Design review of a minibinder against Paenibacillus PerR

The target is the peroxide-responsive transcriptional repressor PerR from Paenibacillus.

Target sequence: MGSGVQHALEQLKTTGVRITPQRHAILTYLMEAMNHPTADDIYRALEPKFPSMSVATVYNNLKMFMEAGMVRELTYGDNSSRFDANVSDHYHVICQTCGKIEDFSYPPLHDVEHRAAEETGFRITGLRMELYGVCEECNDKKIQQ

Starting binder: MSMEEIIREKKREVIRRLRARGAVVESMRAEPRFTEEKGERLLIITARKRAVGSLRISREMFIFDLN

Predicted starting complex, target first:
Amino acid sequence: MGSGVQHALEQLKTTGVRITPQRHAILTYLMEAMNHPTADDIYRALEPKFPSMSVATVYNNLKMFMEAGMVRELTYGDNSSRFDANVSDHYHVICQTCGKIEDFSYPPLHDVEHRAAEETGFRITGLRMELYGVCEECNDKKIQQ
Amino acid sequence: MSMEEIIREKKREVIRRLRARGAVVESMRAEPRFTEEKGERLLIITARKRAVGSLRISREMFIFDLN
């Protein structure tokens, strides 16, 4: 249940950020809910456990998570902003047999970008990751043959 | 001061802060937030910005306590 959250918390610690109980709870909610909550949704969900927590605290933590690349802000029209711990819409899995392309979500690859910058001296401004394989349908046909 | 005037003032402040750091402000979104039970009055401004000479857009959130 919490292994993905623990991995994210460890990545956050490498940036020098203290992990408070409130920060832990906010990040956990975002990662487990997968429903793109508003700041108010987070505040209301966590208020019973943290009755002294303010909406300002929620926003300050969301700001810090966004700066760390762990959360993105989603805006649709004039509605309140929503927040998503699943920050990647740029990753694709491509079937080498039939050409099907599926999207998948994964945290930003900051360590990869950092290491590349160190090795090449480039200022890294973006990353695209593509995975290649065989989709379930094509794999099932191959097995039946 | 009206909420509209407050938003305008805080947007100018965000522009000043970002320009002082060498950024161009592309756009801003403002969202007031109030809580009855805690008496909070916040203004959240998210700016889309880029460094001068760069095409890369990033976002930064500014949180203003209006109390």

All structures and binding effects here are computed rather than measured.

The first variant edits the binder from I to W at position 63, and its predicted affinity comes out far behind that of the starting design, which remains the incumbent. Binder I63, on the third strand, rests against the target's helical residues Y59, N60 and K63. With tryptophan there is no reliable bound model, which suggests that the ring is too bulky for this spot.

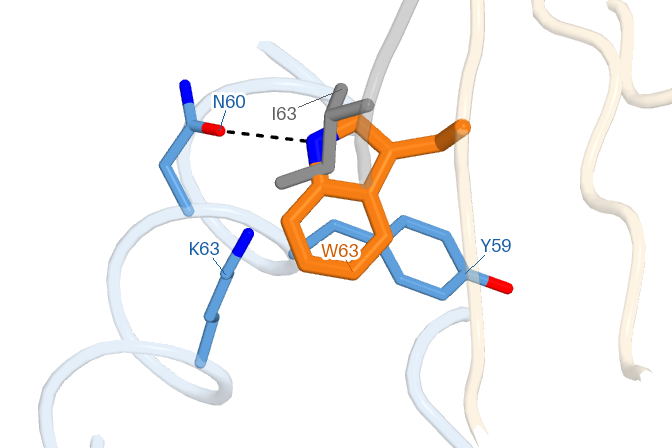
I to W at binder position 63, with the old side chain in gray, the new one in orange and target Y59, N60 and K63 in blue. Throughout, dashed lines are the polar contacts of just the one model drawn; some don't hold up in repeat predictions, and the text doesn't count them.

Under K to G at position 38, predicted affinity goes down. Binder K38 reaches from a loop to form a salt bridge with target E47, hydrogen bonds to target Y43 and the P51 backbone, and lies against target Y43, S52 and S54. Glycine keeps no lasting contact, and that loss probably explains the decline.

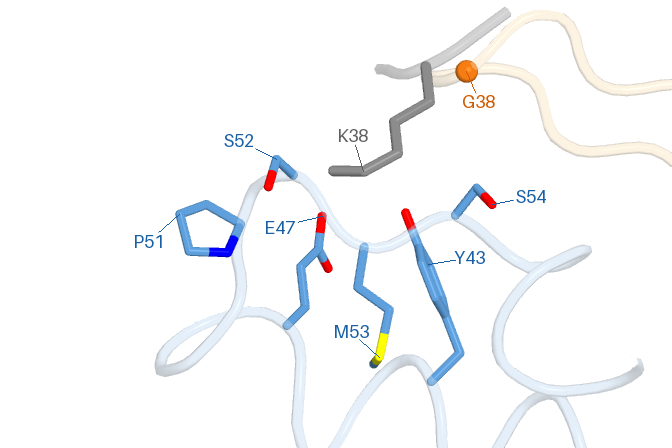
K to G at binder position 38, with target Y43, E47 and P51 through S54.

With L to I at position 42, binding is expected to decrease relative to the incumbent. Binder L42, on the second strand, covers target V55 and A56. Isoleucine keeps both and also reaches target Y59, so the contacts alone do not explain the result.

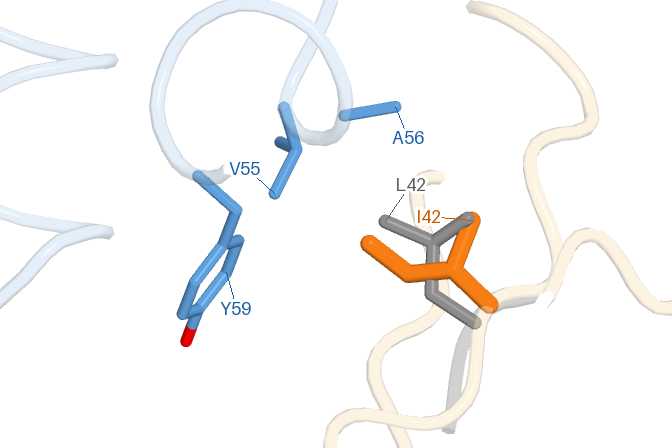
L to I at binder position 42, with target V55, A56 and Y59.

Computed against the incumbent, M to E at position 61 is strongly negative for binding. Binder M61, on the third strand, nestles among target Y59, K63, M66 and F83, while its backbone hydrogen bonds to K63. The glutamate variant cannot be placed with confidence, plausibly because this largely nonpolar patch needs a hydrophobic partner and makes a charge costly to bury.

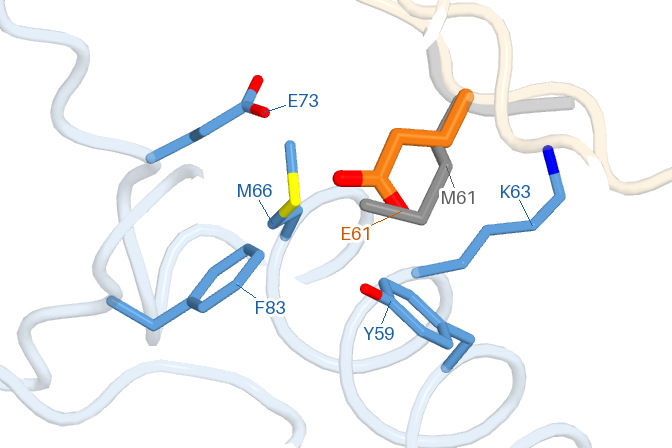
M to E at binder position 61, overlaid on the earlier design's pose, with target Y59, K63, M66, E73 and F83.

E to K at position 40 is predicted to bind far more weakly than the incumbent. Binder E40, on the second strand, sits against target S54 and V55 and hydrogen bonds to the backbone of V55 and A56. Lysine gives no convincing complex. A carboxylate can accept hydrogen bonds from backbone amides and lysine's amine cannot, which is the likely cause.

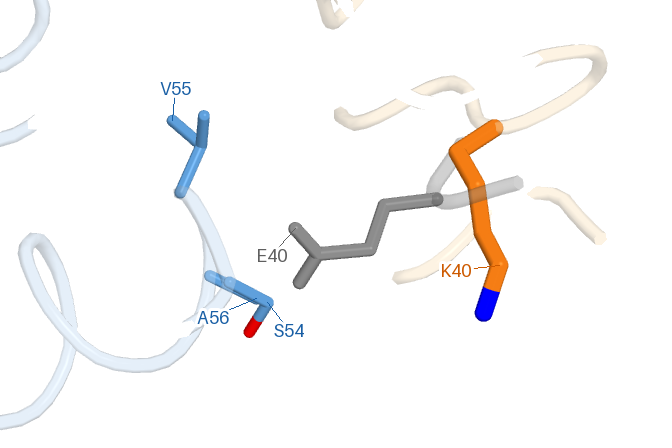
E to K at binder position 40, with target S54, V55 and A56.

The predicted affinity of the variant with R to K at position 59 comes out ahead of the incumbent's. Binder R59, on the third strand, forms a salt bridge with target E73. Lysine keeps it and adds a hydrogen bond to the E73 backbone, although it lies near the like charge of target R128. Binder L55 now meets target T125 and binder M61 meets target L62, while binder T46 loses target E73 and binder R29 loses its bond to the target G77 backbone. The smaller side chain may let the strand settle more snugly. This variant becomes the incumbent, and K59 is carried forward.

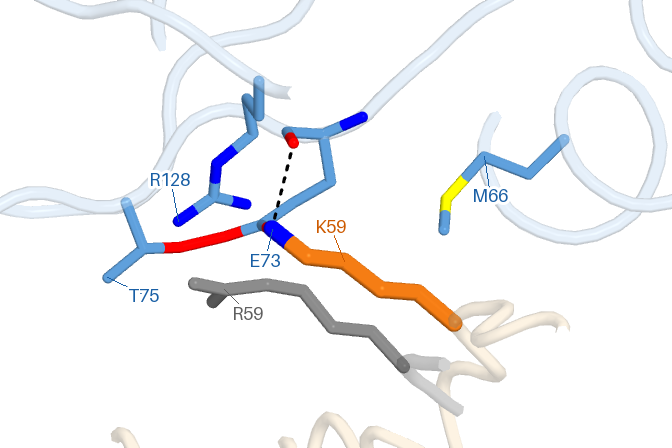
R to K at binder position 59, with target M66, E73, T75 and R128.

Under I to L at position 63, modelled affinity falls below that of the new incumbent. Leucine still touches target Y59 and N60 but loses target K63, and binder E31 loses a hydrogen bond to the target S81 backbone. The two side chains are the same size, so isoleucine's branching appears to matter to the fit.

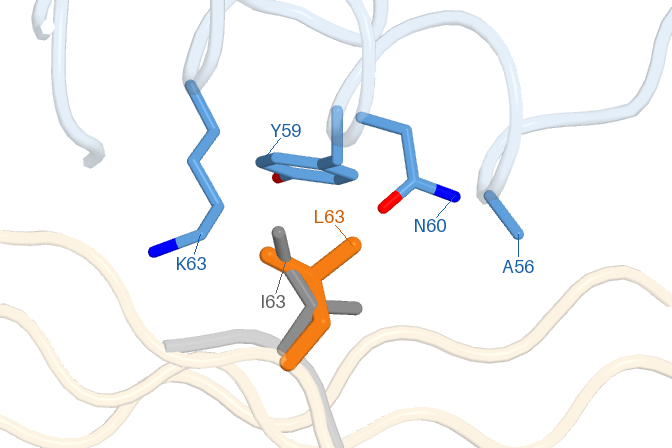
I to L at binder position 63, with target A56, Y59, N60 and K63.

With I to Y at position 63, binding is expected to drop sharply relative to the incumbent. Isoleucine's packing against target Y59, N60 and K63 gives way to a complex too uncertain to interpret. As with tryptophan, an aromatic ring seems a poor match for the space beside this helix.

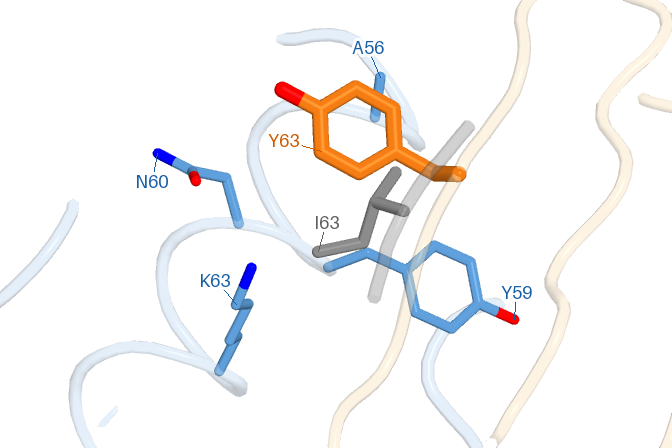
I to Y at binder position 63, with target A56, Y59, N60 and K63.

The computed effect of M to A at position 61 on binding is strongly negative. In the incumbent, methionine spans target Y59, L62, K63, M66 and F83, whereas alanine yields no dependable binding mode. Alanine introduces no charge, so losing the long nonpolar side chain appears to be damaging in itself.

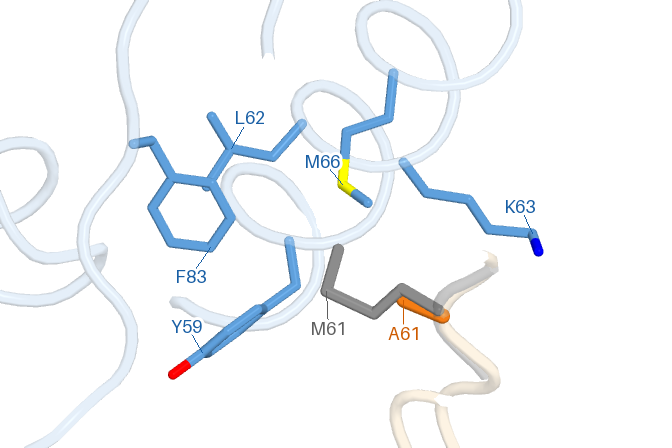
M to A at binder position 61, overlaid on the earlier design's pose, with target Y59, L62, K63, M66 and F83.

E to Q at position 40 gives weaker predicted binding than the incumbent. Glutamine only grazes target S54, V55 and A56, where glutamate bonds to the backbone. Binder E37 also loses its salt bridge to target R44, and binder K38 and L55 slip off target S52 and T125, respectively. Since glutamine has nearly the same shape, the charged carboxylate is probably what secures this site.

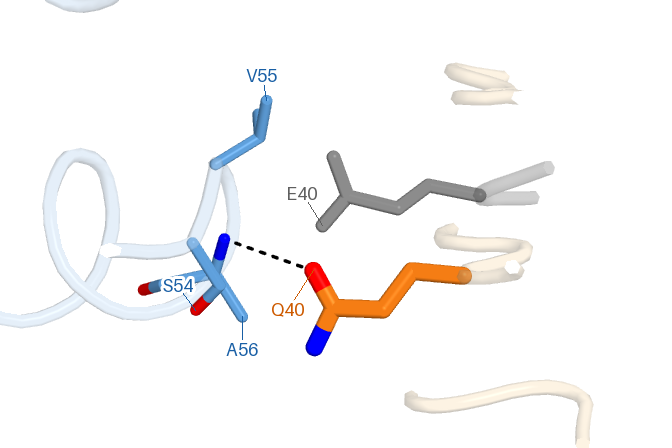
E to Q at binder position 40, with target S54, V55 and A56.

Set against the incumbent, the variant with I to P at position 44 comes out far behind in predicted affinity. Binder I44, on the second strand, leans on target Y59, and with proline the binder has no trustworthy placement. Proline lacks an amide hydrogen and restricts the backbone, so it may distort the strand as well as spoil the packing.

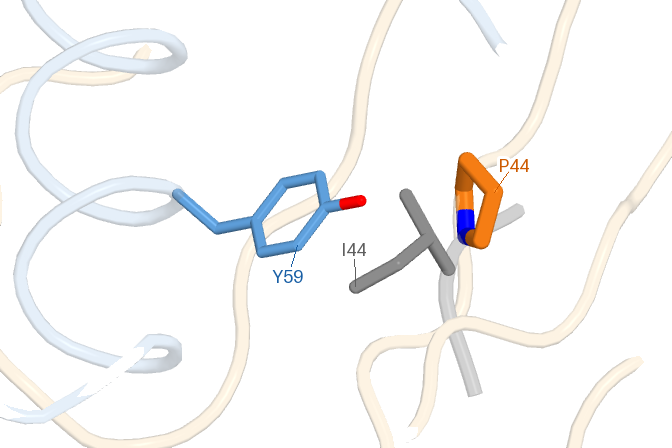
I to P at binder position 44, overlaid on the earlier design's pose, with target Y59.

Under L to M at position 42, computed affinity goes down. Methionine keeps leucine's contacts with target V55 and A56 and adds target Y59, and binder E40 gains a hydrogen bond to target S54. However, binder E37 loses its bonds to target Y43 and R44, and binder K38 leaves target S52. Taken with the isoleucine result, this suggests that leucine's shape matters more than an added contact.

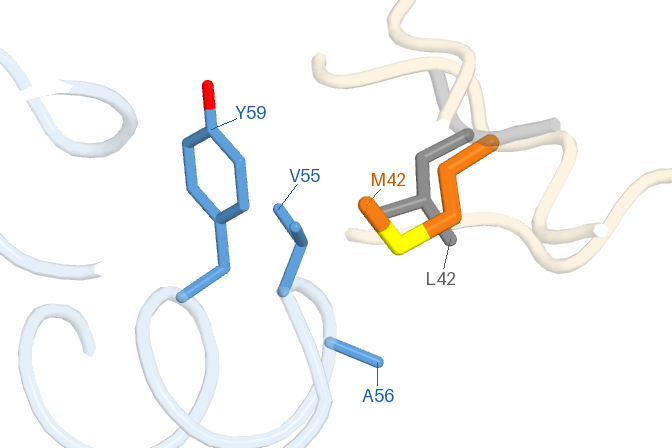
L to M at binder position 42, with target V55, A56 and Y59.

With I to F at position 44, binding is expected to decrease greatly relative to the incumbent. Where isoleucine fits against target Y59, phenylalanine leaves the bound arrangement unresolved. Aromatic rings can stack on tyrosine, but this position seems to need a compact side chain that favors a strand.

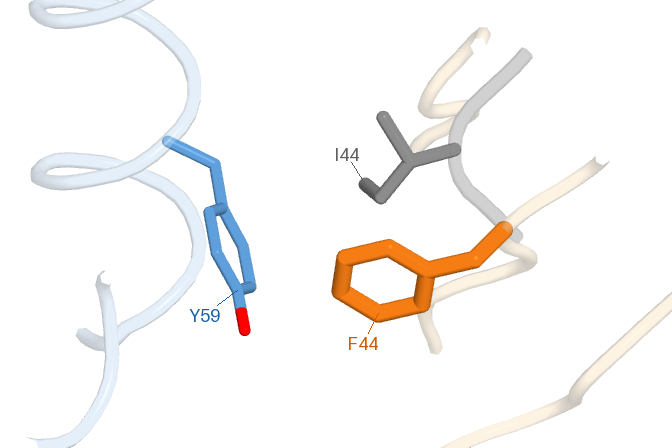
I to F at binder position 44, with target Y59.

Computed against the incumbent, M to Q at position 61 is very unfavorable for binding. Glutamine is about as long as methionine, yet no credible complex emerges to replace the packing on target Y59, L62, K63, M66 and F83. Together with glutamate and alanine, it points to a need for both reach and nonpolar character.

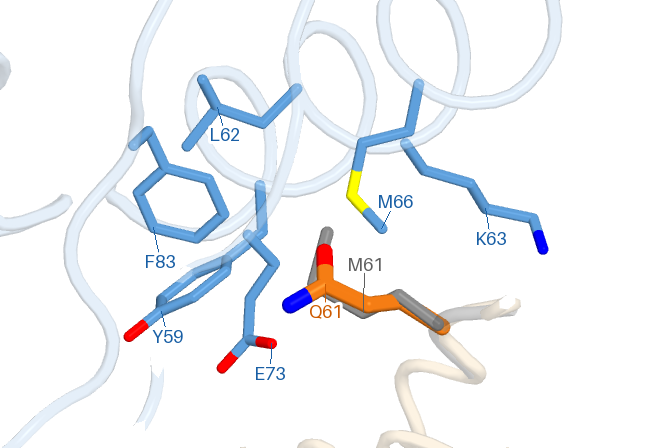
M to Q at binder position 61, overlaid on the earlier design's pose, with target Y59, L62, K63, M66, E73 and F83.

R to H at position 33 is predicted to bind more strongly than the incumbent. Binder R33, on the first strand, forms a salt bridge with target D40 in the starting design but only rests on target Y59 in the incumbent. Histidine hydrogen bonds to both and packs against them and target V55. Binder T35 and E37 also gain packing on target Y43, as does binder L42 on target Y59. The compact polar ring may let the surfaces draw closer. This variant becomes the incumbent, carrying H33 along with K59.

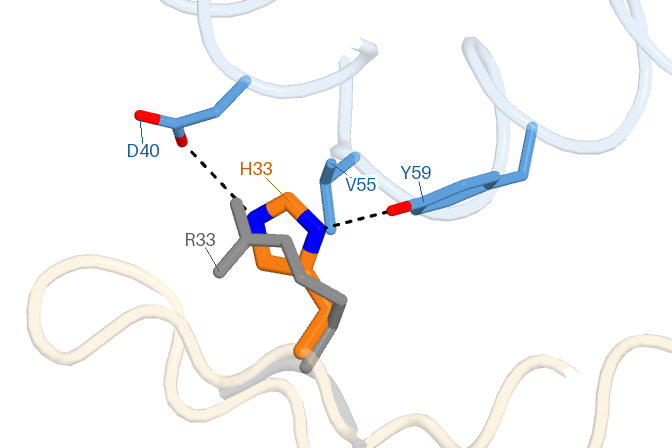
R to H at binder position 33, with target D40, V55 and Y59.

Under I to R at position 63, predicted affinity falls steeply. Isoleucine lies against target Y59, N60 and K63, while the arginine variant has no well-supported pose. Like the other replacements here it probably fits poorly, and its positive charge may also be repelled by target K63. The incumbent stands.

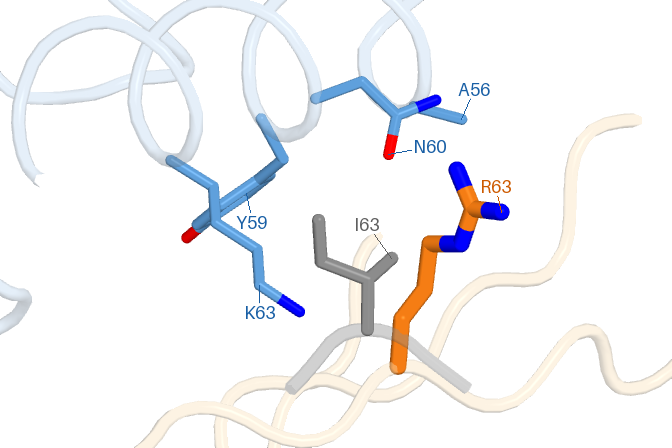
I to R at binder position 63, with target A56, Y59, N60 and K63.

The best design overall combines R to K at position 59 with R to H at position 33. It is predicted to bind better than the starting design, and its interface is modelled with confidence.

Final binder: MSMEEIIREKKREVIRRLRARGAVVESMRAEPHFTEEKGERLLIITARKRAVGSLRISKEMFIFDLN

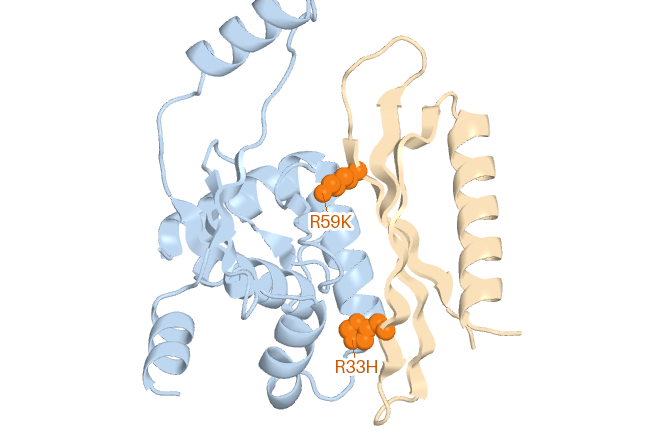
The whole final complex, with the target in pale blue, the binder in pale orange and the edited binder side chains H33 and K59 as orange spheres.

The predictions favor a binder that lays closely fitted nonpolar side chains along the target's helical surface from V55 to M66, around Y59. On the binder, that means a long hydrophobic methionine at 61, compact branched isoleucines at 44 and 63, and leucine at 42. Around this core they favor polar anchors: glutamate at 40 for the backbone of target V55 and A56, lysine at 38 for target Y43 and E47, histidine at 33 for target D40 and Y59, and lysine at 59 for target E73.

The predictions weigh most heavily against aromatic residues or arginine at binder position 63, phenylalanine or proline at 44, short or polar residues at 61, and a positive charge at 40. They also discourage removing the side chain at 38. Even conservative edits at 40, 42 and 63 lower predicted affinity, so the precise shape and charge at those positions appear worth preserving.